The target is the reverse transcriptase Ty1/copia-type domain-containing protein from Austropuccinia psidii MF-1.

Target sequence: MLGVKITHDKNFISLDQQHFIESLLKLYGMGKCKPVSTPLPPQAHMGPASEDELARFKELKISYRSAIGSINYLSTASRPDLSYAVSSLSQFLENPGINHWNNFLHVLKYLNGSQDVGLV

Starting nanobody, numbered sequentially along the chain: DVQLVESGGGSVQAGGSLRLSCAASGKTFDILLYGWFRQAPGKEREGVAAGLRHINRTYYADSVKGRFTVSLDNAENTVYLQMNSLKPEDTALYYCAALVRLVSLLVGEEDFDYWGQGTQVTVSS

Predicted complex (target, then binder):
């Protein structure tokens, strides 16, 4: 999967996967999170966001699309265990709420607890 | 939006040193990677050095390894390029760039979202 960027013919930097994951964790405030053992919690709240949930997420001023794009890359490159979570979260790219964001953060907690496994 | 402003360019004799600075302003929270690029007259722009914002990891083109060092001051939203042992072939317009979306392990020029206007470095023999 490395090097599969069909729109690019001039690569400058090759990141390793652990640095990729660590950068995401630190960006989203999860560098010292308590790890979890599943990509999504049991019975994850994944329905459409309420008005309150939309407003609370908007206050964070975070690009949901960028965040999902990063874990989508991981799911296709090396972490197929993320596929369901990514697919589920991707349904809300147009109208993300704090509920969807909290599920994304759960994925990051899972990545923190499993990056030593070396899945590839 | 992110704005990047380079400074510190100038003229120096071969073997000399310069330190470039790049001050970032605006919505800098999302920046994941800073890059330095350069373009000599008549040549394509090339990557020189880069640094991940949140972890201590830096990257260098083979032509500058051991001579150039990237450092970051996240409190000041500033990235630096220390250029030592300069050669005439280092003469170029140097650009600072920032990437706010990390969606591949392979990163090239086209992945950088924001660019400065550049600062000229001229190395005379």
């Amino acid at each position: 999967m490395l090097g599969v960027k069909i729109t690019h013919d001039k690569n400058f930097i090759s990141l390793d996967q652990q640095h990729f994951i660590e950068s995401l964790l630190k960006l989203y405030g999860m560098g010292k999170c308590k790890p979890v053992s599943t990509p999504l919690p049991p019975q994850a709240h994944m329905g459409p966001a309420s008005e309150d949930e939309l407003a609370r997420f908007k206050e964070l001023k975070i690009s949901y699309r960028s965040a999902i794009g990063s874990i989508n890359y991981l799911s296709t490159a090396s972490r197929p265990d993320l596929s369901y979570a990514v697919s589920s979260l991707s349904q809300f790219l147009e109208n993300p709420g704090i509920n969807h964001w909290n599920n994304f953060l759960h994925v990051l907690k899972y990545l923190n607890g499993s990056q030593d496994v070396g899945l590839v | 939006d992110v704005q990047l402003v380079e400074s510190g360019g100038g003229s120096v004799q071969a073997g000399g040193s310069l330190r470039l600075s790049c001050a970032a302003s605006g919505k800098t929270f999302d920046i994941l990677l800073y890059g330095w690029f350069r373009q000599a007259p008549g040549k394509e722009r090339e990557g020189v050095a880069a640094g991940l914002r949140h972890i201590n990891r830096t990257y260098y083109a083979d032509s500058v390894k051991g001579r150039f060092t990237v450092s970051l001051d996240n409190a000041e939203n500033t990235v630096y390029l220390q250029m030592n042992s300069l050669k005439p072939e280092d003469t170029a317009l140097y650009y600072c760039a920032a990437l706010v979306r990390l969606v591949s392990l392979l990163v090239g020029e086209e992945d950088f979202d924001y660019w400065g206007q550049g600062t000229q470095v001229t190395v005379s023999s």

Every structure and binding change here is computed, and none has been measured.

Round 1 mutates the binder's CDR1 loop, F to D at position 29. The variant's affinity is estimated to be close to that of the starting design, which remains the incumbent. The phenylalanine rests against the target's L27, while the short, charged aspartate only grazes it. That hydrophobic contact appears to contribute little.

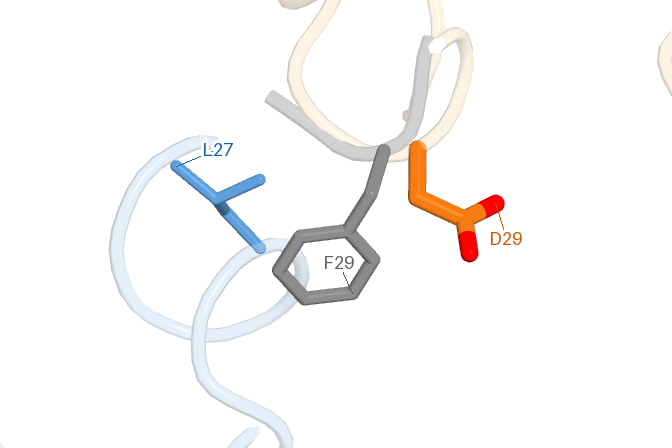
F to D at position 29 beside the target's L27, with the old side chain gray, the new one orange and target residues blue. Throughout, dashed lines are the polar contacts of just the one model drawn; the description keeps to bonds found in a majority of the models.

Round 2 tries A to V at position 50, in CDR2. This is predicted to destabilize the complex severely, and the alanine stays. A50 sits against F12 and I13 in a target loop. The valine variant has no reliable modelled pose, but a plausible reading is that there is no room for a branched side chain.

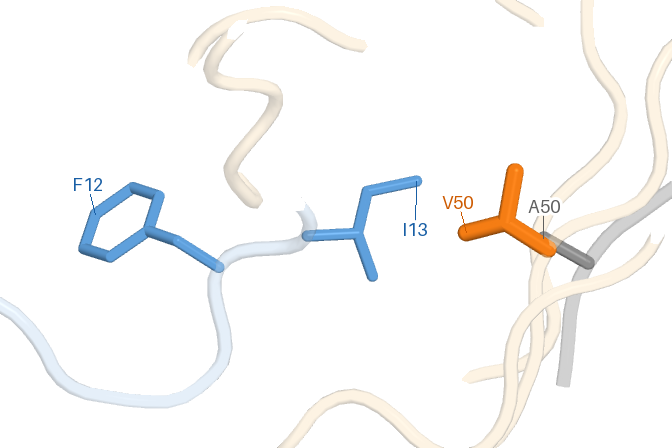
A to V at position 50, with the target's F12 and I13.

Round 3 makes two mutations in CDR3, L to V at position 102 and S to G at position 104. The variant shows reduced predicted binding and is dropped. L102 lies against the target's L15 and F20, and its backbone hydrogen bonds to S70. The shorter valine keeps F20 and meets Y73, but loses L15 and the hydrogen bond. Position 104 makes only glancing contact as either serine or glycine, so the valine is the likelier cause, though the pair cannot settle that.

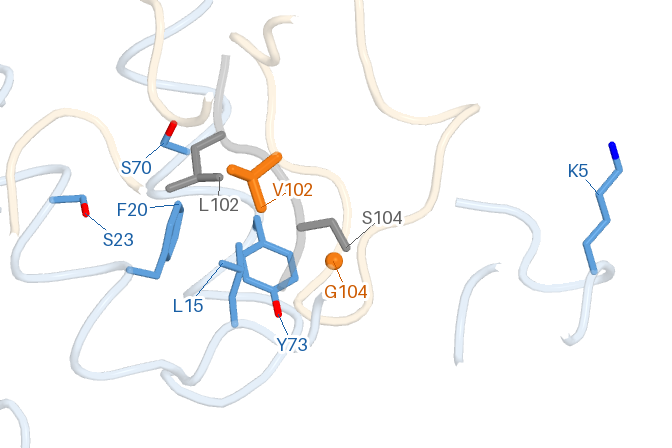
L to V at position 102 and S to G at position 104, near the target's L15, F20, S70 and Y73.

Round 4 combines L to H at position 102 with L to N at position 106. The variant is expected to lose affinity, so neither is kept. The more polar histidine gives up the target's L15, F20 and S70 and settles against G69. At 106, leucine touches the target's N11 and S14, while asparagine keeps N11 and hydrogen bonds to S14. That polar pairing looks reasonable, but it may not offset the lost hydrophobic packing at 102.

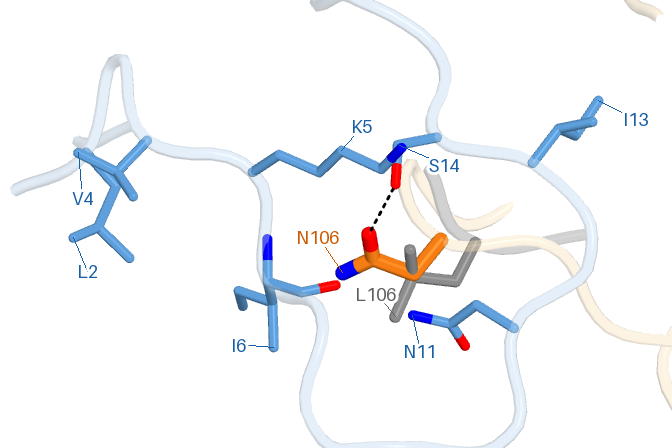
L to N at position 106, with target residues including N11, I13 and S14.

Round 5 returns to CDR2 with L to R at position 52. All told, the variant is predicted to bind far more weakly, and the incumbent stands. L52 meets the target's L15, one greasy side chain against another. No trustworthy pose emerges with arginine, whose length and charge probably suit that spot poorly.

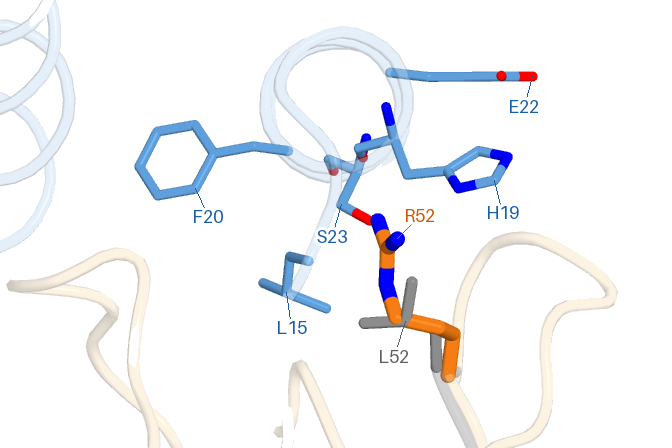
L to R at position 52, laid onto the earlier design's pose near the target's L15, H19 and F20.

Round 6 pairs A to L at position 50 with R to K at position 57. Affinity is estimated to be much lower than the incumbent's, and both are discarded. In the incumbent, A50 touches the target's F12 and I13, and R57 lies against H19. The variant cannot be placed with confidence. Lysine preserves the charge, and valine was already disruptive at 50, so crowding by leucine is the natural suspect, although it is not tested alone.

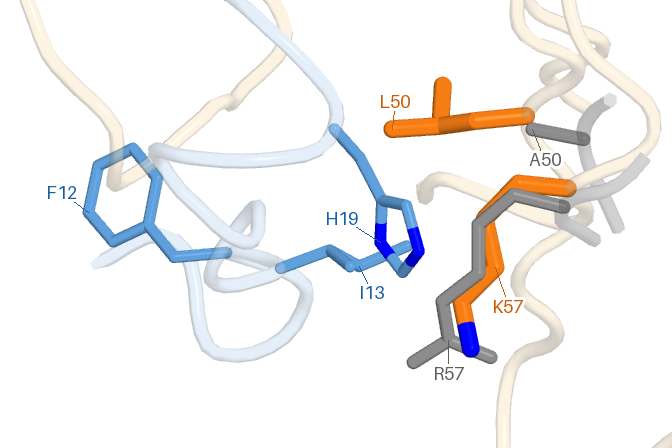
A to L at position 50 and R to K at position 57, with the target's F12, I13 and H19.

Round 7 tries L to G at position 52. The computed outcome is a strongly destabilized complex, so leucine stays. Glycine has no side chain to offer the target's L15, and again there is no dependable pose. With both a large charged residue and the smallest one faring badly, the position seems to need leucine's hydrophobic bulk.

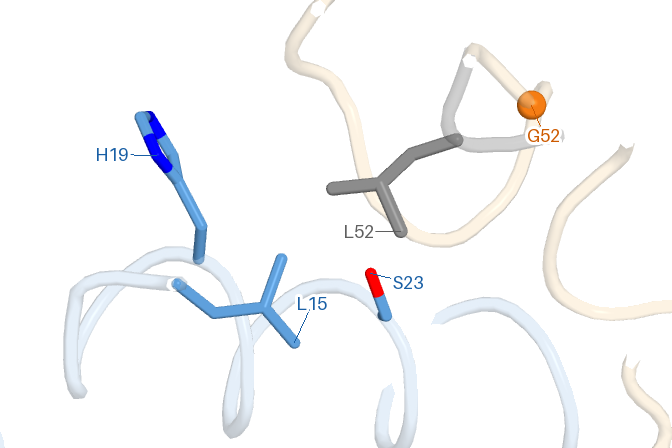
L to G at position 52, laid onto the earlier design's pose near the target's L15, H19 and S23.

Round 8 introduces V to M at position 103 and S to L at position 104. The variant shows sharply reduced predicted binding and is set aside. V103 lies against the target's G69, while S104 skims L15, F20 and Y73. Both replacements are larger and could push CDR3 off this surface, but without a credible pose the cause stays open.

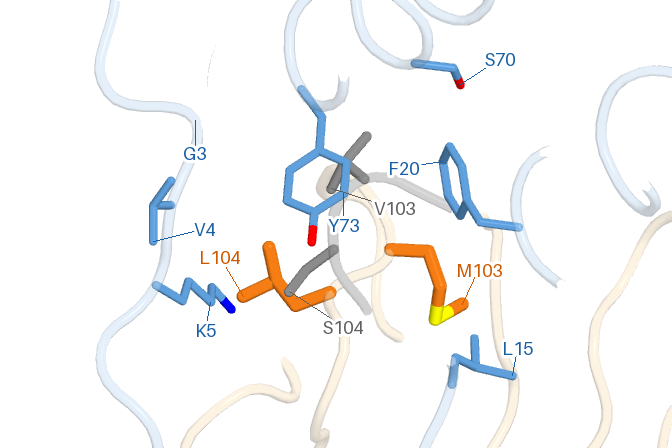
V to M at position 103 and S to L at position 104, near the target's L15, F20, S70 and Y73.

Round 9 trims a CDR2 side chain, I to V at position 55. The variant is expected to gain affinity and becomes the incumbent. Isoleucine touches H19, E22 and K26 on a target helix, and valine keeps H19 and E22 while trading K26 for S23. Nearby, the binder's L52 now reaches the target's H19, and the backbone of its H54 hydrogen bonds to K26. Removing one carbon may let the loop sit more snugly on the helix.

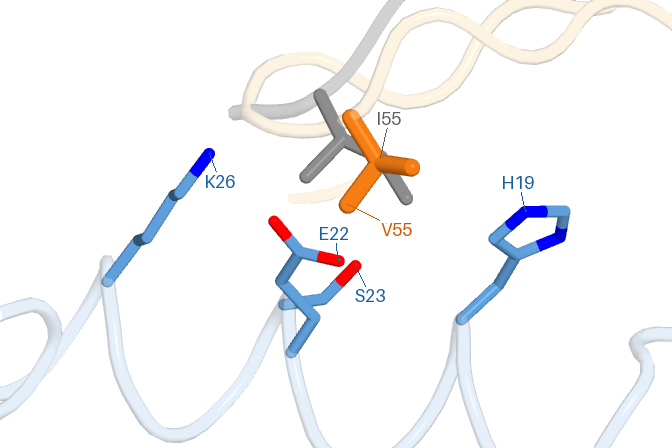
I to V at position 55, with the target's H19, E22, S23 and K26.

Round 10 tests L to F at position 102 with S to M at position 104. Taken together, they are predicted to make binding much weaker, and neither is carried forward. Phenylalanine still meets the target's L15 and F20, but the backbone hydrogen bond to S70 is gone. Methionine touches Y73, as serine does in the incumbent. The binder's V103 also leaves the target's G69, which suggests that the added bulk at one or both positions displaces the loop.

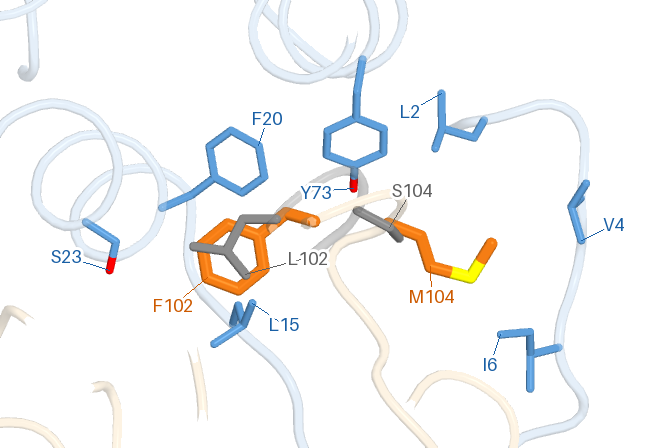
L to F at position 102 and S to M at position 104, near the target's L15, F20 and Y73.

Round 11 makes a single mutation, L to N at position 102. Its estimated affinity is far below the incumbent's, so leucine is retained. Asparagine loses the target's L15 and the hydrogen bond to S70, and merely brushes F20, G69 and Y73. The binder's L52 and V103 lose their contacts with L15 and G69 too. Asparagine is near leucine in size, so its polarity is probably what fits this hydrophobic patch badly.

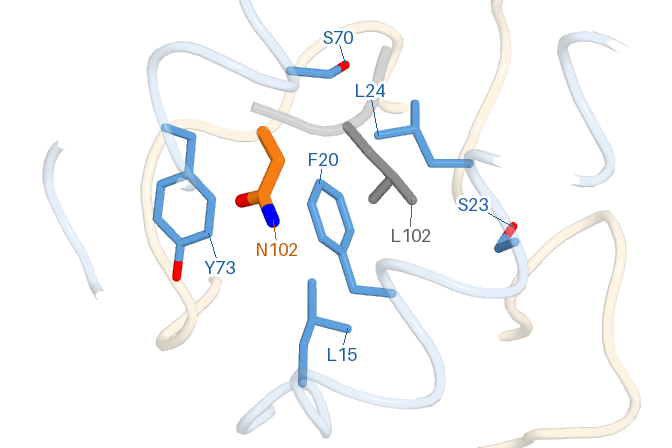
L to N at position 102, with target residues including L15, F20, S70 and Y73.

Round 12 moves along CDR3 to L to I at position 105. The complex is predicted to be about as stable as before, and the incumbent holds. Both isomers nestle against the target's L15, F20 and Y73 and make a backbone-to-backbone hydrogen bond with L15. Isoleucine lacks leucine's backbone hydrogen bond to Y73, at no apparent cost.

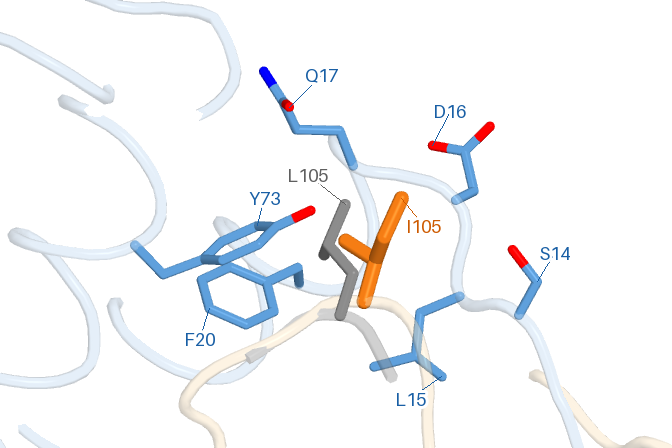
L to I at position 105, near the target's L15, Q17, F20 and Y73.

Round 13 tries L to F at position 105. The variant shows improved predicted binding and takes over as incumbent. Phenylalanine keeps the backbone hydrogen bonds to the target's L15 and Y73. Its side chain gives up L15, stays on F20 and Y73, and extends to Q17 and L74. The broader ring probably fills this partly aromatic pocket better than leucine or isoleucine can.

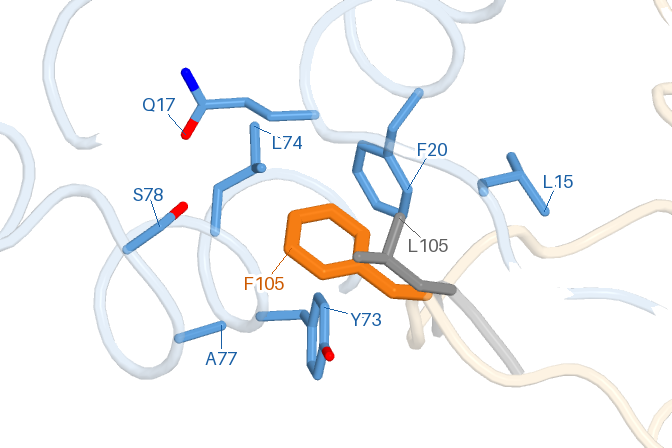
L to F at position 105, with target residues including Q17, F20, Y73 and L74.

Round 14 tests L to N at position 106 by itself. The variant is expected to keep roughly the incumbent's affinity and is not adopted. Leucine here rests on the target's S14, whereas asparagine hydrogen bonds to S14 and touches N11. These polar neighbors seem to accept either chemistry. That points toward H102 as the problem in round 4, though the rest of the binder has since changed.

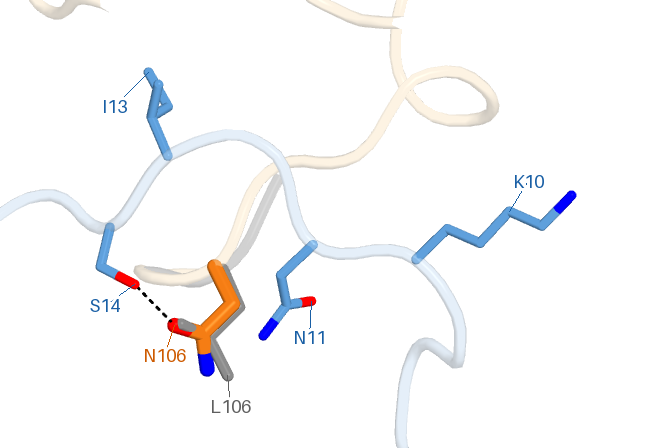
L to N at position 106, with the target's K10, N11, I13 and S14.

Round 15 combines L to V at position 102 with F to L at position 105. Overall, the variant is modelled as a far weaker binder and is dropped. Valine again loses the target's L15 and the S70 hydrogen bond. Leucine at 105 regains side-chain contact with L15 but no longer reaches L74, and the whole binder shifts on the target. Undoing round 13 presumably explains part of the loss, with the shorter side chain at 102 likely adding to it.

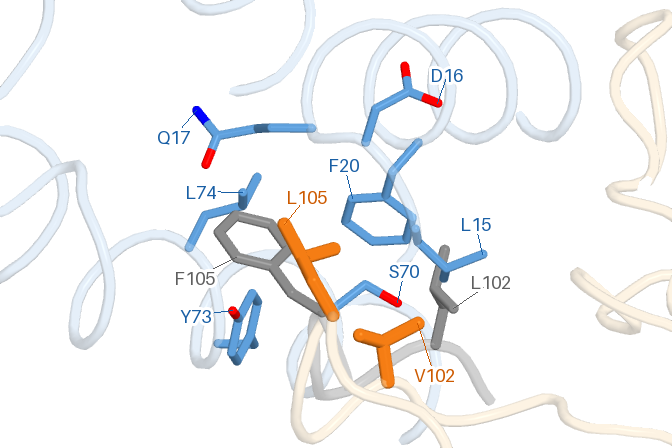
L to V at position 102 and F to L at position 105, near the target's L15, F20, Y73 and L74.

Round 16 brings L to I at position 32, in CDR1, and H to L at position 54, in CDR2. Affinity is estimated to be higher than the incumbent's, and both mutations are carried forward. Isoleucine keeps the target's L27 but lets go of S23. Leucine at 54 lies against K26 and L27, as histidine did, and the backbone hydrogen bond to K26, lost in round 13, returns. A nonpolar side chain may better match L27 and the hydrocarbon stem of K26, but neither mutation can be credited alone.

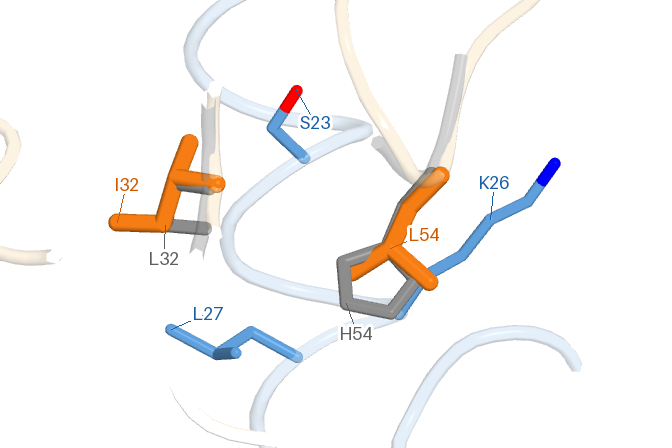
L to I at position 32 and H to L at position 54, with the target's S23, K26 and L27.

Round 17 tries R to H at position 57. This leaves the complex's predicted stability essentially unchanged, and arginine stays. Both side chains lie against the target's H19, so that contact does not seem to need arginine's length or full positive charge.

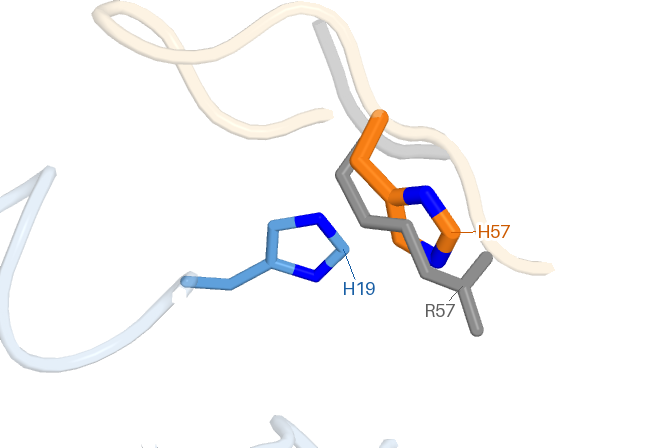
R to H at position 57, beside the target's H19.

Round 18 mutates CDR2 with Y to D at position 59. The variant shows greatly reduced predicted binding and is not kept. Tyrosine spans the target's F12, I13 and L15, while aspartate reaches only I13. The salt bridge from the binder's E44 to the target's K10 also disappears. New hydrogen bonds from the binder's R57 to the target's S14 backbone and H19 apparently cannot make up for putting a small charged group where a ring covered hydrophobic residues.

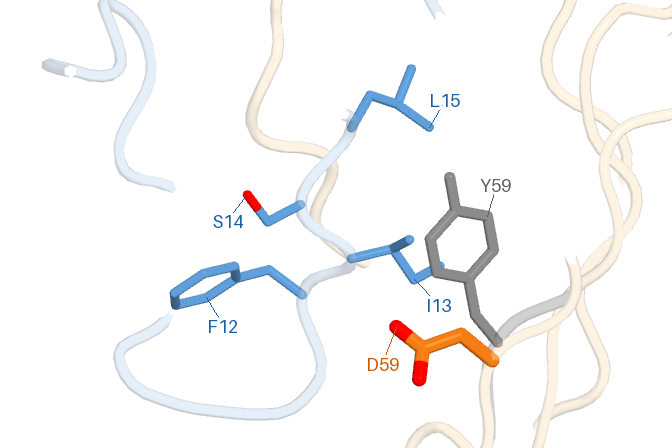
Y to D at position 59, with the target's F12, I13, S14 and L15.

The best design is the incumbent from round 16, which carries L to I at position 32, H to L at position 54, I to V at position 55 and L to F at position 105. Its interface is modelled with confidence, and it is predicted to bind far better than the starting nanobody.

Final sequence: DVQLVESGGGSVQAGGSLRLSCAASGKTFDIILYGWFRQAPGKEREGVAAGLRLVNRTYYADSVKGRFTVSLDNAENTVYLQMNSLKPEDTALYYCAALVRLVSFLVGEEDFDYWGQGTQVTVSS

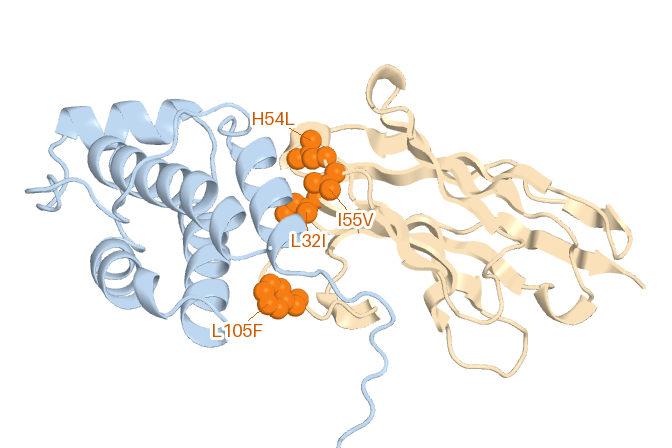
The whole final complex, with the target pale blue, the binder pale orange and the side chains that differ from the start as orange spheres.

For this target, the predictions favor well-fitted hydrophobic side chains over its F12, I13, L15, F20 and Y73. On the binder, that means leucine at 52, tyrosine at 59, leucine at 102 and phenylalanine at 105. Position 102 looks especially particular, since every variant that replaces its leucine loses both the backbone hydrogen bond to the target's S70 and predicted affinity. The best model also keeps CDR3 backbone hydrogen bonds to the target's N11, I13, L15 and Y73, and the salt bridge between binder E44 and target K10.

Along the target helix from H19 to L27, the predictions favor compact nonpolar residues: valine at binder position 55, and isoleucine at 32 together with leucine at 54. Binder positions 29, 57 and 106 tolerate the polar replacements tried there. The predictions argue against enlarging the alanine at 50, adding bulk at 103 and 104 together, stripping the side chain from 52, or placing charged or strongly polar residues at 52, 59 or 102.